Target, ribonuclease VapC from Hyphomicrobiales: MTGYLLDENVLREFSPRGNANVRKWIAGVDDAELRLSVATLFEKRRGAEMLKRRDPERAAAIIRGIANLEKAFADRILPVDATVVEEWTRLLGAKNKDRWDLALAATARVHRLVLVTRNIKDFEGRGTRLLNPFTDPPERIEP

Starting antibody Fv, with heavy (HC) and light (LC) chains each numbered sequentially: VH: QVQLQESGPGLVKPSQTLSLTCSFSGFSSPLSFFSAGWIRQPSGKGLEWLAYIDLFEEELYNPSLKSRLTISKDTSKNQVSLKITSVTAADTAVYFCARTKFLRPLYWGQGTLVTVSS VL: DIQMTQSTSSLSASVGDRVTITCRASQRIDDEVAWYQQKPGKAVKLLIYYASYLRSGVPSRFSGSGSGTDYTLTISSLQQEDFATYFCQQAYPDSATFGQGTKLEIK

Predicted complex (target, then binder):
């Protein structure tokens, strides 16, 4: 059974009004195959924090969404633990300073998952299995 | 083997609240991991979607009935519930629950007949 | 709102016949059409999704086709167990709309 690690841009399309190609891809995927990274939740919480003073209602809506994600995914939310950090530093290398998005690629590699994202070019050449569900058929890259 | 089982009152008097429960069993994923909804079919008529609740517990209702409908999830019991307030004879139907992908039913229950009659 | 019209309410055919059931959307729906089989006393079954994708476990005699506004369900060689009512559905964008159904009577 193939496991899928979802980037935030894919997760954003999980609704009846979401991208048609993403919804078509999800139709063929068992929900048990889906994973999130705590790094994605961190980015969502950071976004809400940045909005808090300017748009408190939207910030509160984001926080509610995070709570619902935590409930829905439960034990399928993967940590950025020591093993993932070690792989993340390998992917950063000497030249890739401040690439927080590579935490997702590292997580996918450690857990043998396909990283599902709109921005597969951001992760090419890193040995991560990639899938872009925004195209029909989905664009795939194998390491 | 997967099973969706509707449970309801059978007979409800006009103006009362109709309460329905759907229990999910045999699926590889618990209810917290998937979307669910309710559809009804009056005798000799077509299918009418009523309410949907996604894995994030966001709710969507048929606009013509929205003021009377409430959908909820109880993930600890693997149950989804529907309430319809102020029922009339027009609410007499077979009520189906479903596991969905978005608004597309994938698995349906066998349905439970609810009759609204004095 | 998008209306789904099944112009034929009842259809009679014999075992072995090729049967086609049609569904027309009131506007283009980008192949977001599903087909369902309903039998008395049984759970409704999803047969076809995204206009042409056969659900796992559904017999290969069932197929779906169409695009734009016009969609069809085909049963290539009708079997005794295929007596049922068939519904189309669109489920995009944020509502679900069903056709009124086509009752297939085996004679």
């Amino acid at each position: 059974m193939t496991g899928y690690l979802l980037d935030e841009n894919v997760l954003r399309e999980f609704s009846p009004r979401g991208n048609a190609n993403v919804r078509k891809w999800i139709a063929g995927v068992d929900d048990a195959e889906l994973r999130l990274s705590v790094a994605t939740l961190f980015e969502k919480r950071r976004g809400a924090e940045m909005l808090k003073r300017r748009d408190p209602e939207r910030a509160a809506a984001i926080i509610r969404g995070i709570a619902n994600l935590e409930k829905a995914f439960a034990d399928r939310i993967l940590p950025v633990d020591a093993t993932v950090v070690e792989e993340w530093t390998r992917l950063l290398g000497a030249k890739n300073k401040d690439r927080w998005d590579l935490a997702l690629a590292a997580t996918a590699r450690v857990h043998r998952l396909v990283l599902v994202t709109r921005n597969i070019k951001d992760f090419e050449g890193r040995g991560t299995r990639l899938l872009n569900p925004f195209t029909d058929p989905p664009e795939r890259i194998e390491p | 083997q997967v099973q969706l089982q509707e449970s309801g009152p059978g007979l409800v008097k006009p103006s009362q609240t109709l309460s329905l429960t759907c229990s999910f069993s045999g699926f590889s994923s618990p209810l917290s991991f998937f979307s669910a909804g309710w559809i009804r079919q009056p005798s000799g008529k077509g299918l009418e979607w009523l309410a949907y609740i996604d894995l994030f517990e966001e709710e969507l209702y048929n606009p013509s009935l929205k003021s009377r409908l409430t959908i909820s999830k109880d993930t600890s019991k693997n149950q989804v519930s529907l309430k319809i307030t102020s029922v009339t004879a027009a609410d007499t139907a077979v009520y189906f629950c479903a596991r969905t992908k978005f608004l597309r039913p994938l698995y349906w229950g066998q349905g439970t007949l609810v009759t609204v009659s004095s | 709102d998008i209306q789904m019209t099944q112009s034929t309410s009842s259809l009679s055919a014999s075992v072995g016949d090729r049967v086609t059931i049609t569904c027309r959307a009131s506007q283009r729906i980008d192949d977001e059409v599903a087909w369902y089989q309903q039998k008395p006393g049984k759970a409704v079954k999803l047969l076809i999704y995204y206009a042409s994708y056969l659900r796992s476990g559904v017999p290969s005699r069932f197929s779906g086709s169409g695009s734009g506004t016009d969609y069809t369900l085909t049963i290539s060689s009708l079997q005794q167990e295929d007596f049922a009512t068939y519904f189309c559905q669109q489920a995009y964008p944020d509502s679900a709309t069903f056709g009124q159904g086509t009752k297939l009577e085996i004679k």

All structures and binding outcomes here are computed predictions, not measurements.

## Design 1

Problem: What does HC Phe102Arg + LC Pro93Tyr, in CDR-H3 and CDR-L3, do to the starting antibody?

Solution: Predicted binding is far weaker, so the starting antibody remains the incumbent, the best design so far. HC Phe102 nestles against target Phe14, Ser15, Pro16, Arg23 and Ile26, while LC Pro93 only grazes target Pro16 and Arg17. The variant cannot be placed reliably on the target. Arginine probably suits this partly hydrophobic, positively charged patch poorly, though neither substitution is tested alone.

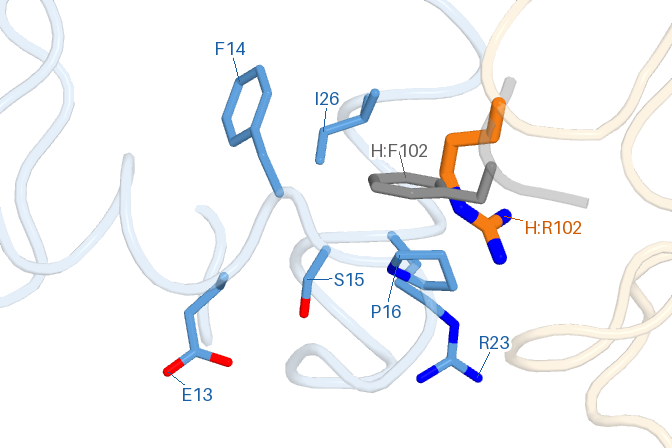
HC Phe102Arg near target Phe14, Pro16, Arg23 and Ile26, with the old side chain gray, the new one orange and target residues blue. Throughout, dashed lines are the polar contacts of just the one model drawn; a bond that most other predictions lack is treated as absent in the text.

## Design 2

Problem: How does HC Ser28His, in CDR-H1, compare with the incumbent?

Solution: It is predicted to bind about equally well and is not kept. Serine brushes target Asp30, and histidine finds no lasting partner, which suggests a peripheral position.

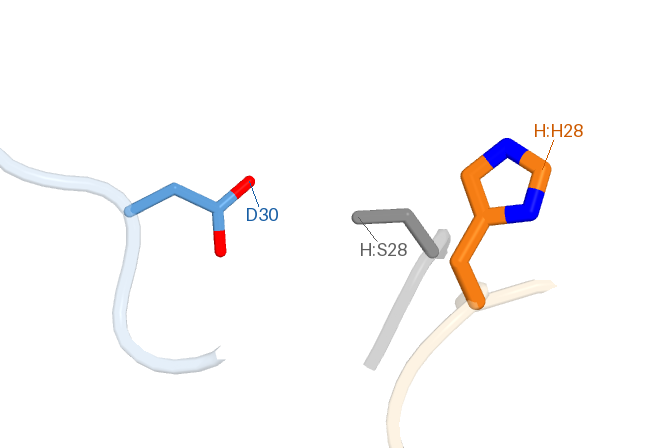
HC Ser28His beside target Asp30.

## Design 3

Problem: HC Ser32Asp + LC Tyr50Asp puts acids into CDR-H1 and CDR-L2. What follows?

Solution: The pair comes out far behind in the prediction and is dropped. HC Ser32 lightly touches target Lys71 and Ala72, whereas LC Tyr50 rests on target Lys24 and hydrogen-bonds to its backbone. Losing the tyrosine is a plausible cause, but the variant gives no trustworthy complex to inspect.

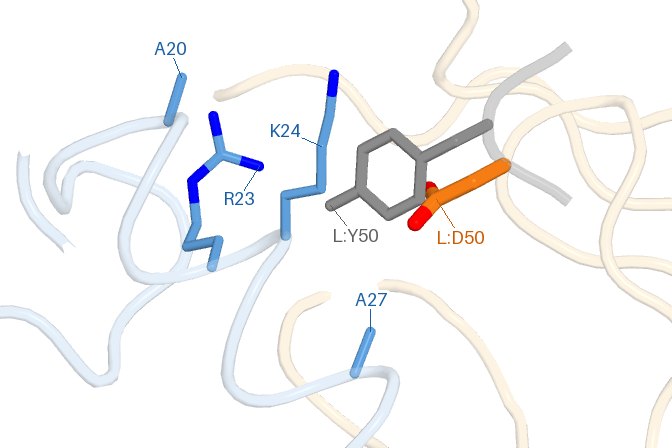
LC Tyr50Asp with target Ala20, Arg23, Lys24 and Ala27.

## Design 4

Problem: What is the effect of HC Lys101Val + LC Tyr92Trp, in CDR-H3 and CDR-L3?

Solution: This is expected to be a much weaker binder, and the incumbent stays. HC Lys101 forms a salt bridge with target Asp31, hydrogen-bonds to the backbone of Ile26 and Val29, and lies against Ile26 and Ala27. LC Tyr92 has no stable contact. The variant's placement is uncertain, but a valine side chain cannot make those polar bonds, which may explain the pair's result.

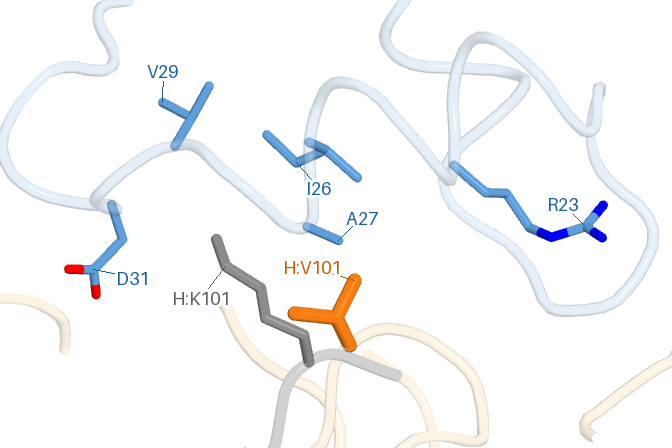
HC Lys101Val with target Ile26, Ala27, Val29 and Asp31.

## Design 5

Problem: HC Leu31Arg trades a hydrophobic side chain for a charged one in CDR-H1. How does it fare?

Solution: It is predicted to bind better and becomes the incumbent. Leucine has no consistent partner, and arginine just reaches target Ala74. Elsewhere, HC Phe34 gains contact with target Asp31 and HC Glu57 with target Asn68, while HC Phe33 leaves target Arg76. Arginine's own contact is so slight that the benefit may come from a resettling of the loops.

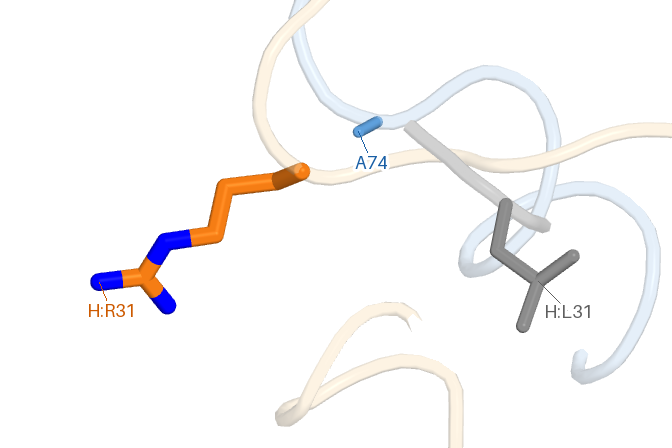
HC Leu31Arg near target Ala74, with the old binder superimposed on the new pose.

## Design 6

Problem: With HC Arg31 carried forward, what does LC Pro93Ser do in CDR-L3?

Solution: The prediction is essentially a tie, so proline stays. Proline skims target Pro16, and serine skims target Arg17. The backbone hydrogen bond between HC Phe56 and target Asn68 disappears, as does the salt bridge from HC Glu57 to target Lys71, so both links seem dispensable.

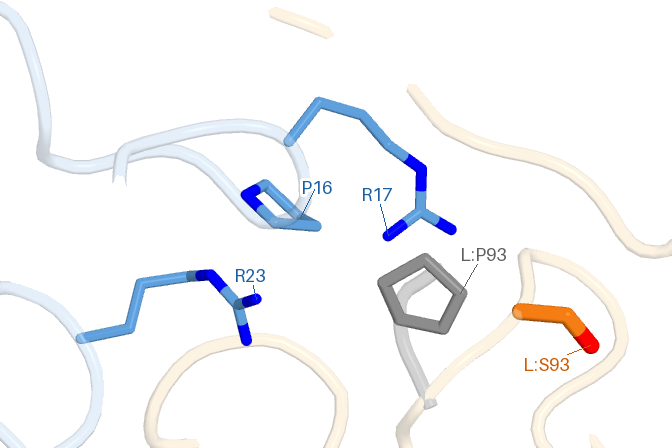
LC Pro93Ser with target Pro16, Arg17 and Arg23.

## Design 7

Problem: How does the CDR-L2 substitution LC Tyr50Asp behave on its own?

Solution: Predicted binding is much weaker, and tyrosine is retained. Its ring lies against target Lys24 and Ala27, while aspartate scarcely reaches Ala27. HC Lys101 also loses its packing on target Ile26, and new HC contacts with target Asn68 and Arg76 do not compensate. An acid might look attractive near a lysine, but this helix appears to favor a broad ring covering its nonpolar atoms.

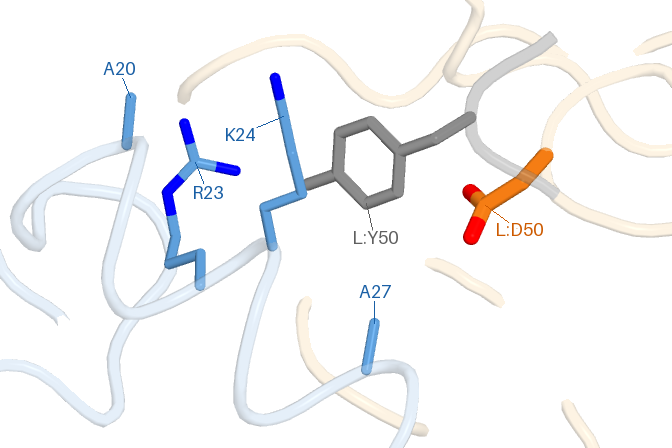
LC Tyr50Asp beside target Arg23, Lys24 and Ala27.

## Design 8

Problem: What happens when HC Lys101Ile places a branched hydrocarbon in CDR-H3?

Solution: The design is predicted to bind worse and is set aside. Isoleucine still leans on target Ile26 but gives up the salt bridge to Asp31 and the hydrogen bonds to the Ile26 and Val29 backbone. Links to target Asn68 and Lys71 also go, but design 6 tolerates that, so the missing amino group is the likelier cause.

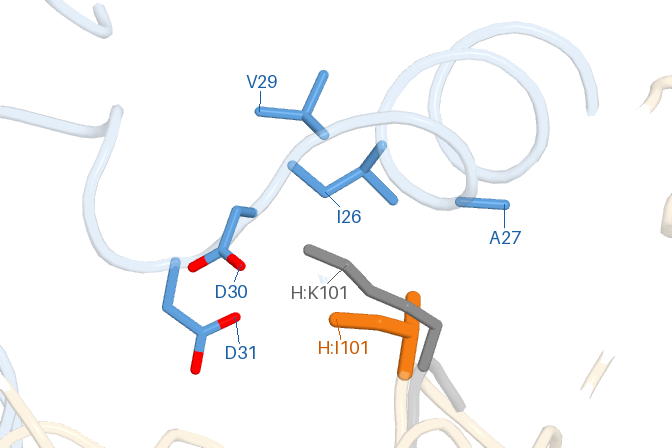
HC Lys101Ile with target Ile26, Val29 and Asp31.

## Design 9

Problem: LC Asp94Glu lengthens an acid in CDR-L3. Does the prediction move?

Solution: It hardly moves, and the incumbent stands. Both acids lie against target Arg17 and form a salt bridge with it, so the extra methylene seems easily accommodated. LC Tyr53 loses its hydrogen bond to target Lys24 at no evident cost.

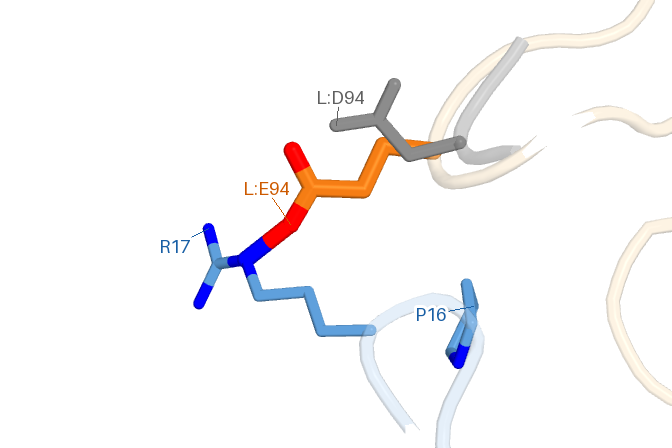
LC Asp94Glu with target Pro16 and Arg17.

## Design 10

Problem: What comes of HC Leu55Ile, which shifts a branch point in CDR-H2?

Solution: It comes out level in the prediction and is not adopted. Leucine contacts target Leu69, while isoleucine contacts Ala72 on the same helix. One hydrophobic contact apparently stands in for another, even as neighboring links to target Asn68 and Lys71 lapse.

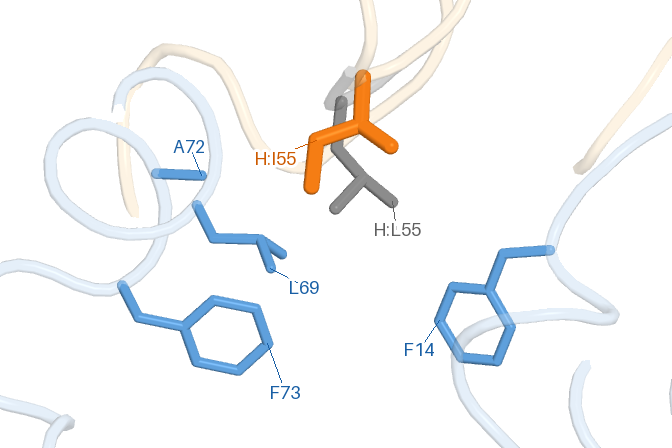
HC Leu55Ile with target Phe14, Leu69, Ala72 and Phe73.

## Design 11

Problem: How does HC Phe34Arg + HC Leu60His, spanning CDR-H1 and CDR-H2, perform?

Solution: It is expected to be a far weaker binder and is discarded. HC Phe34 sits against target Asp31, which arginine only grazes despite its complementary charge. HC Leu60 brushes target Pro16, and histidine loses that touch. Lost aromatic packing may matter most, but the two effects cannot be separated.

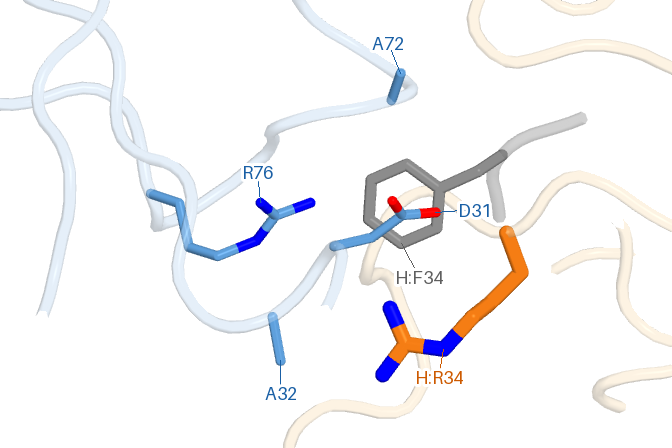
HC Phe34Arg with target Asp31, Ala32, Ala72 and Arg76.

## Design 12

Problem: HC Ser32Phe + HC Lys101Gly adds a ring to CDR-H1 and removes a side chain from CDR-H3. What is the net result?

Solution: Predicted binding is far weaker, so neither is kept. HC Ser32 hydrogen-bonds to target Arg76, whereas phenylalanine makes only glancing contact with Asp31 and Arg76. Glycine keeps none of the lysine's hold on target Ile26, Val29 and Asp31. This fits the other replacements of HC Lys101, although the phenylalanine may contribute.

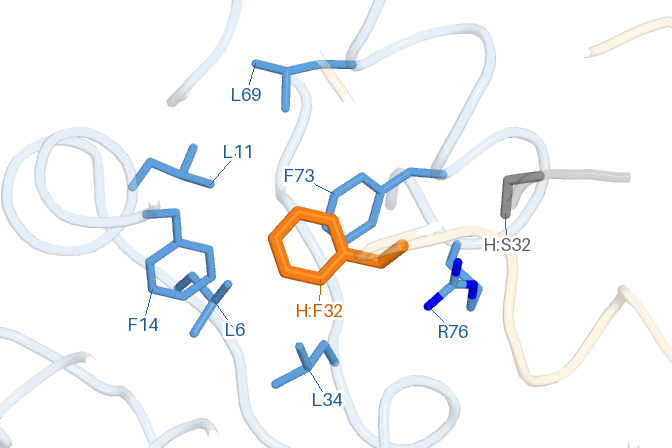
HC Ser32Phe with target Leu34, Phe73 and Arg76, with the old binder superimposed on the new pose.

## Design 13

Problem: What does a negative charge in CDR-H1, from HC Ser28Asp, do?

Solution: Predicted binding is about the same, and serine stays. In the incumbent it just reaches target Ala32, while aspartate has no persistent contact. As with histidine earlier, the position seems to matter little.

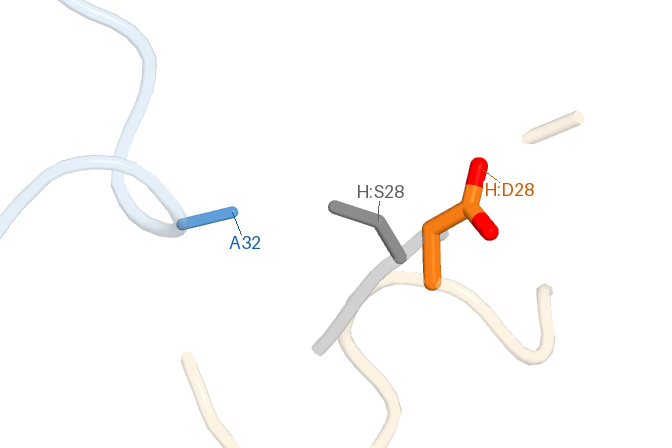
HC Ser28Asp near target Ala32.

## Design 14

Problem: LC Tyr53Ser + LC Asp94Thr puts small hydroxyl side chains into CDR-L2 and CDR-L3. How does it compare?

Solution: It comes out ahead in the prediction and becomes the incumbent. LC Tyr53 packs against and hydrogen-bonds to target Lys24, and serine does neither. LC Thr94 still touches target Arg17, without the salt bridge. These local losses do not explain the gain.

CDR-H2, however, changes partners. HC Glu57 pairs with target Arg64 instead of Lys71, HC Glu58 gains a hydrogen bond to target Ser15, and the backbone bond to target Asn68 passes from HC Phe56 to HC Leu55. The antibody may be seated more favorably, but neither substitution can be credited alone.

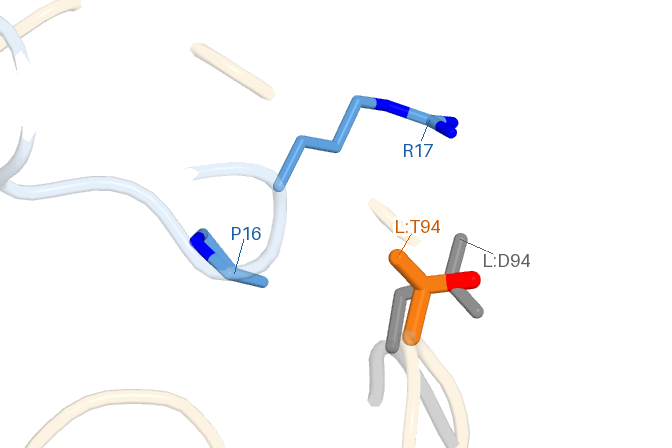
LC Asp94Thr with target Pro16 and Arg17.

## Design 15

Problem: On this incumbent, what does HC Phe33Thr + HC Pro105Leu do in CDR-H1 and CDR-H3?

Solution: The pair is predicted to bind worse and is not carried forward. HC Phe33 lightly touches target Ala72, threonine does not, and neither residue at HC position 105 engages the target. HC Arg31 loses target Ala74 and HC Phe34 loses target Leu34, although contacts appear at target Pro16 and Lys24. Direct contacts explain little here, and either original residue may help shape its loop.

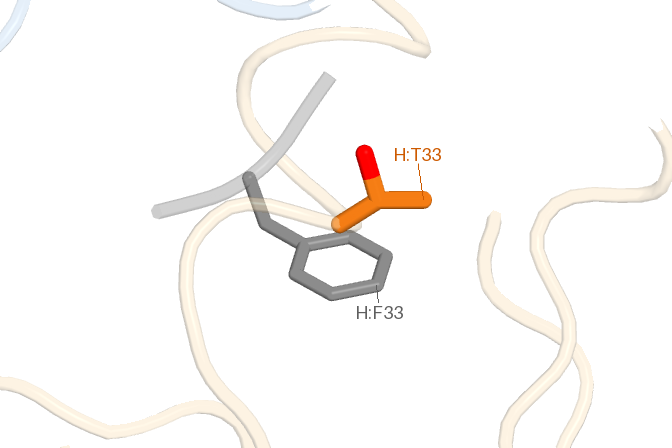
HC Phe33Thr, with no target residue near enough to draw.

## Design 16

Problem: What results from HC Tyr52Leu + HC Phe102Asn, in CDR-H2 and CDR-H3?

Solution: It falls far behind in the prediction, leaving the incumbent in place. Leucine preserves the tyrosine's contact with target Pro16. Asparagine keeps target Pro16 and Arg23 but loses Phe14, Ser15 and Ile26, and HC Glu58 loses its bond to target Ser15. Together with design 1, this suggests that HC position 102 needs a large hydrophobic side chain, though both designs carry a second substitution.

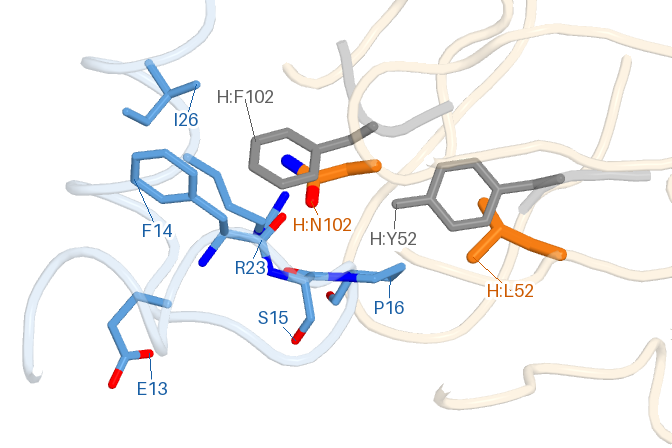
HC Tyr52Leu + HC Phe102Asn with target Phe14, Ser15, Pro16, Arg23 and Ile26.

## What the predictions favor

The best overall is design 14, carrying HC Leu31Arg + LC Tyr53Ser + LC Asp94Thr: VH: QVQLQESGPGLVKPSQTLSLTCSFSGFSSPRSFFSAGWIRQPSGKGLEWLAYIDLFEEELYNPSLKSRLTISKDTSKNQVSLKITSVTAADTAVYFCARTKFLRPLYWGQGTLVTVSS VL: DIQMTQSTSSLSASVGDRVTITCRASQRIDDEVAWYQQKPGKAVKLLIYYASSLRSGVPSRFSGSGSGTDYTLTISSLQQEDFATYFCQQAYPTSATFGQGTKLEIK

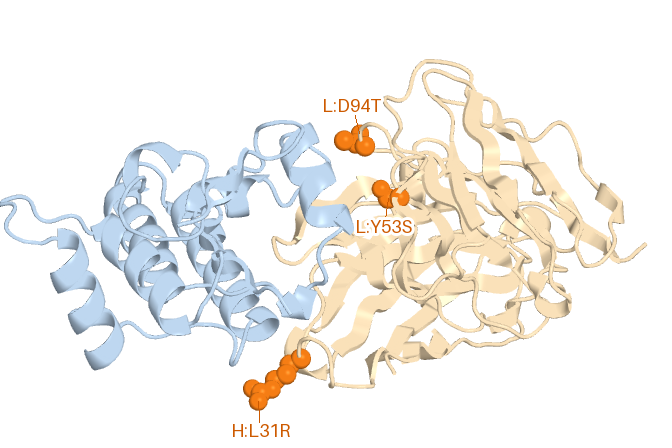
The whole final complex, with the target pale blue, the binder pale orange and side chains that differ from the start as orange spheres.

This design is expected to be a much stronger binder than the starting antibody, and its interface is modelled with moderate confidence.

The clearest preferences are for lysine at HC 101, bonding to target Asp31 and the nearby backbone, and for tyrosine at LC 50, covering target Lys24 and Ala27. Paired substitutions also point to aromatic rings at HC 102, against target Phe14, Pro16 and Ile26, and at HC 34, against target Asp31, Leu34, Ala72 and Phe73. Around this core, the predictions favor arginine at HC 31 and the combination of LC Ser53 with LC Thr94. HC 28, HC 55 and LC 93 tolerate the single substitutions tried.

The predictions argue against removing the amino group of HC Lys101, replacing HC Phe33 and HC Pro105 together, or exchanging the core rings for charged or small polar side chains, even where an opposite charge lies nearby on the target.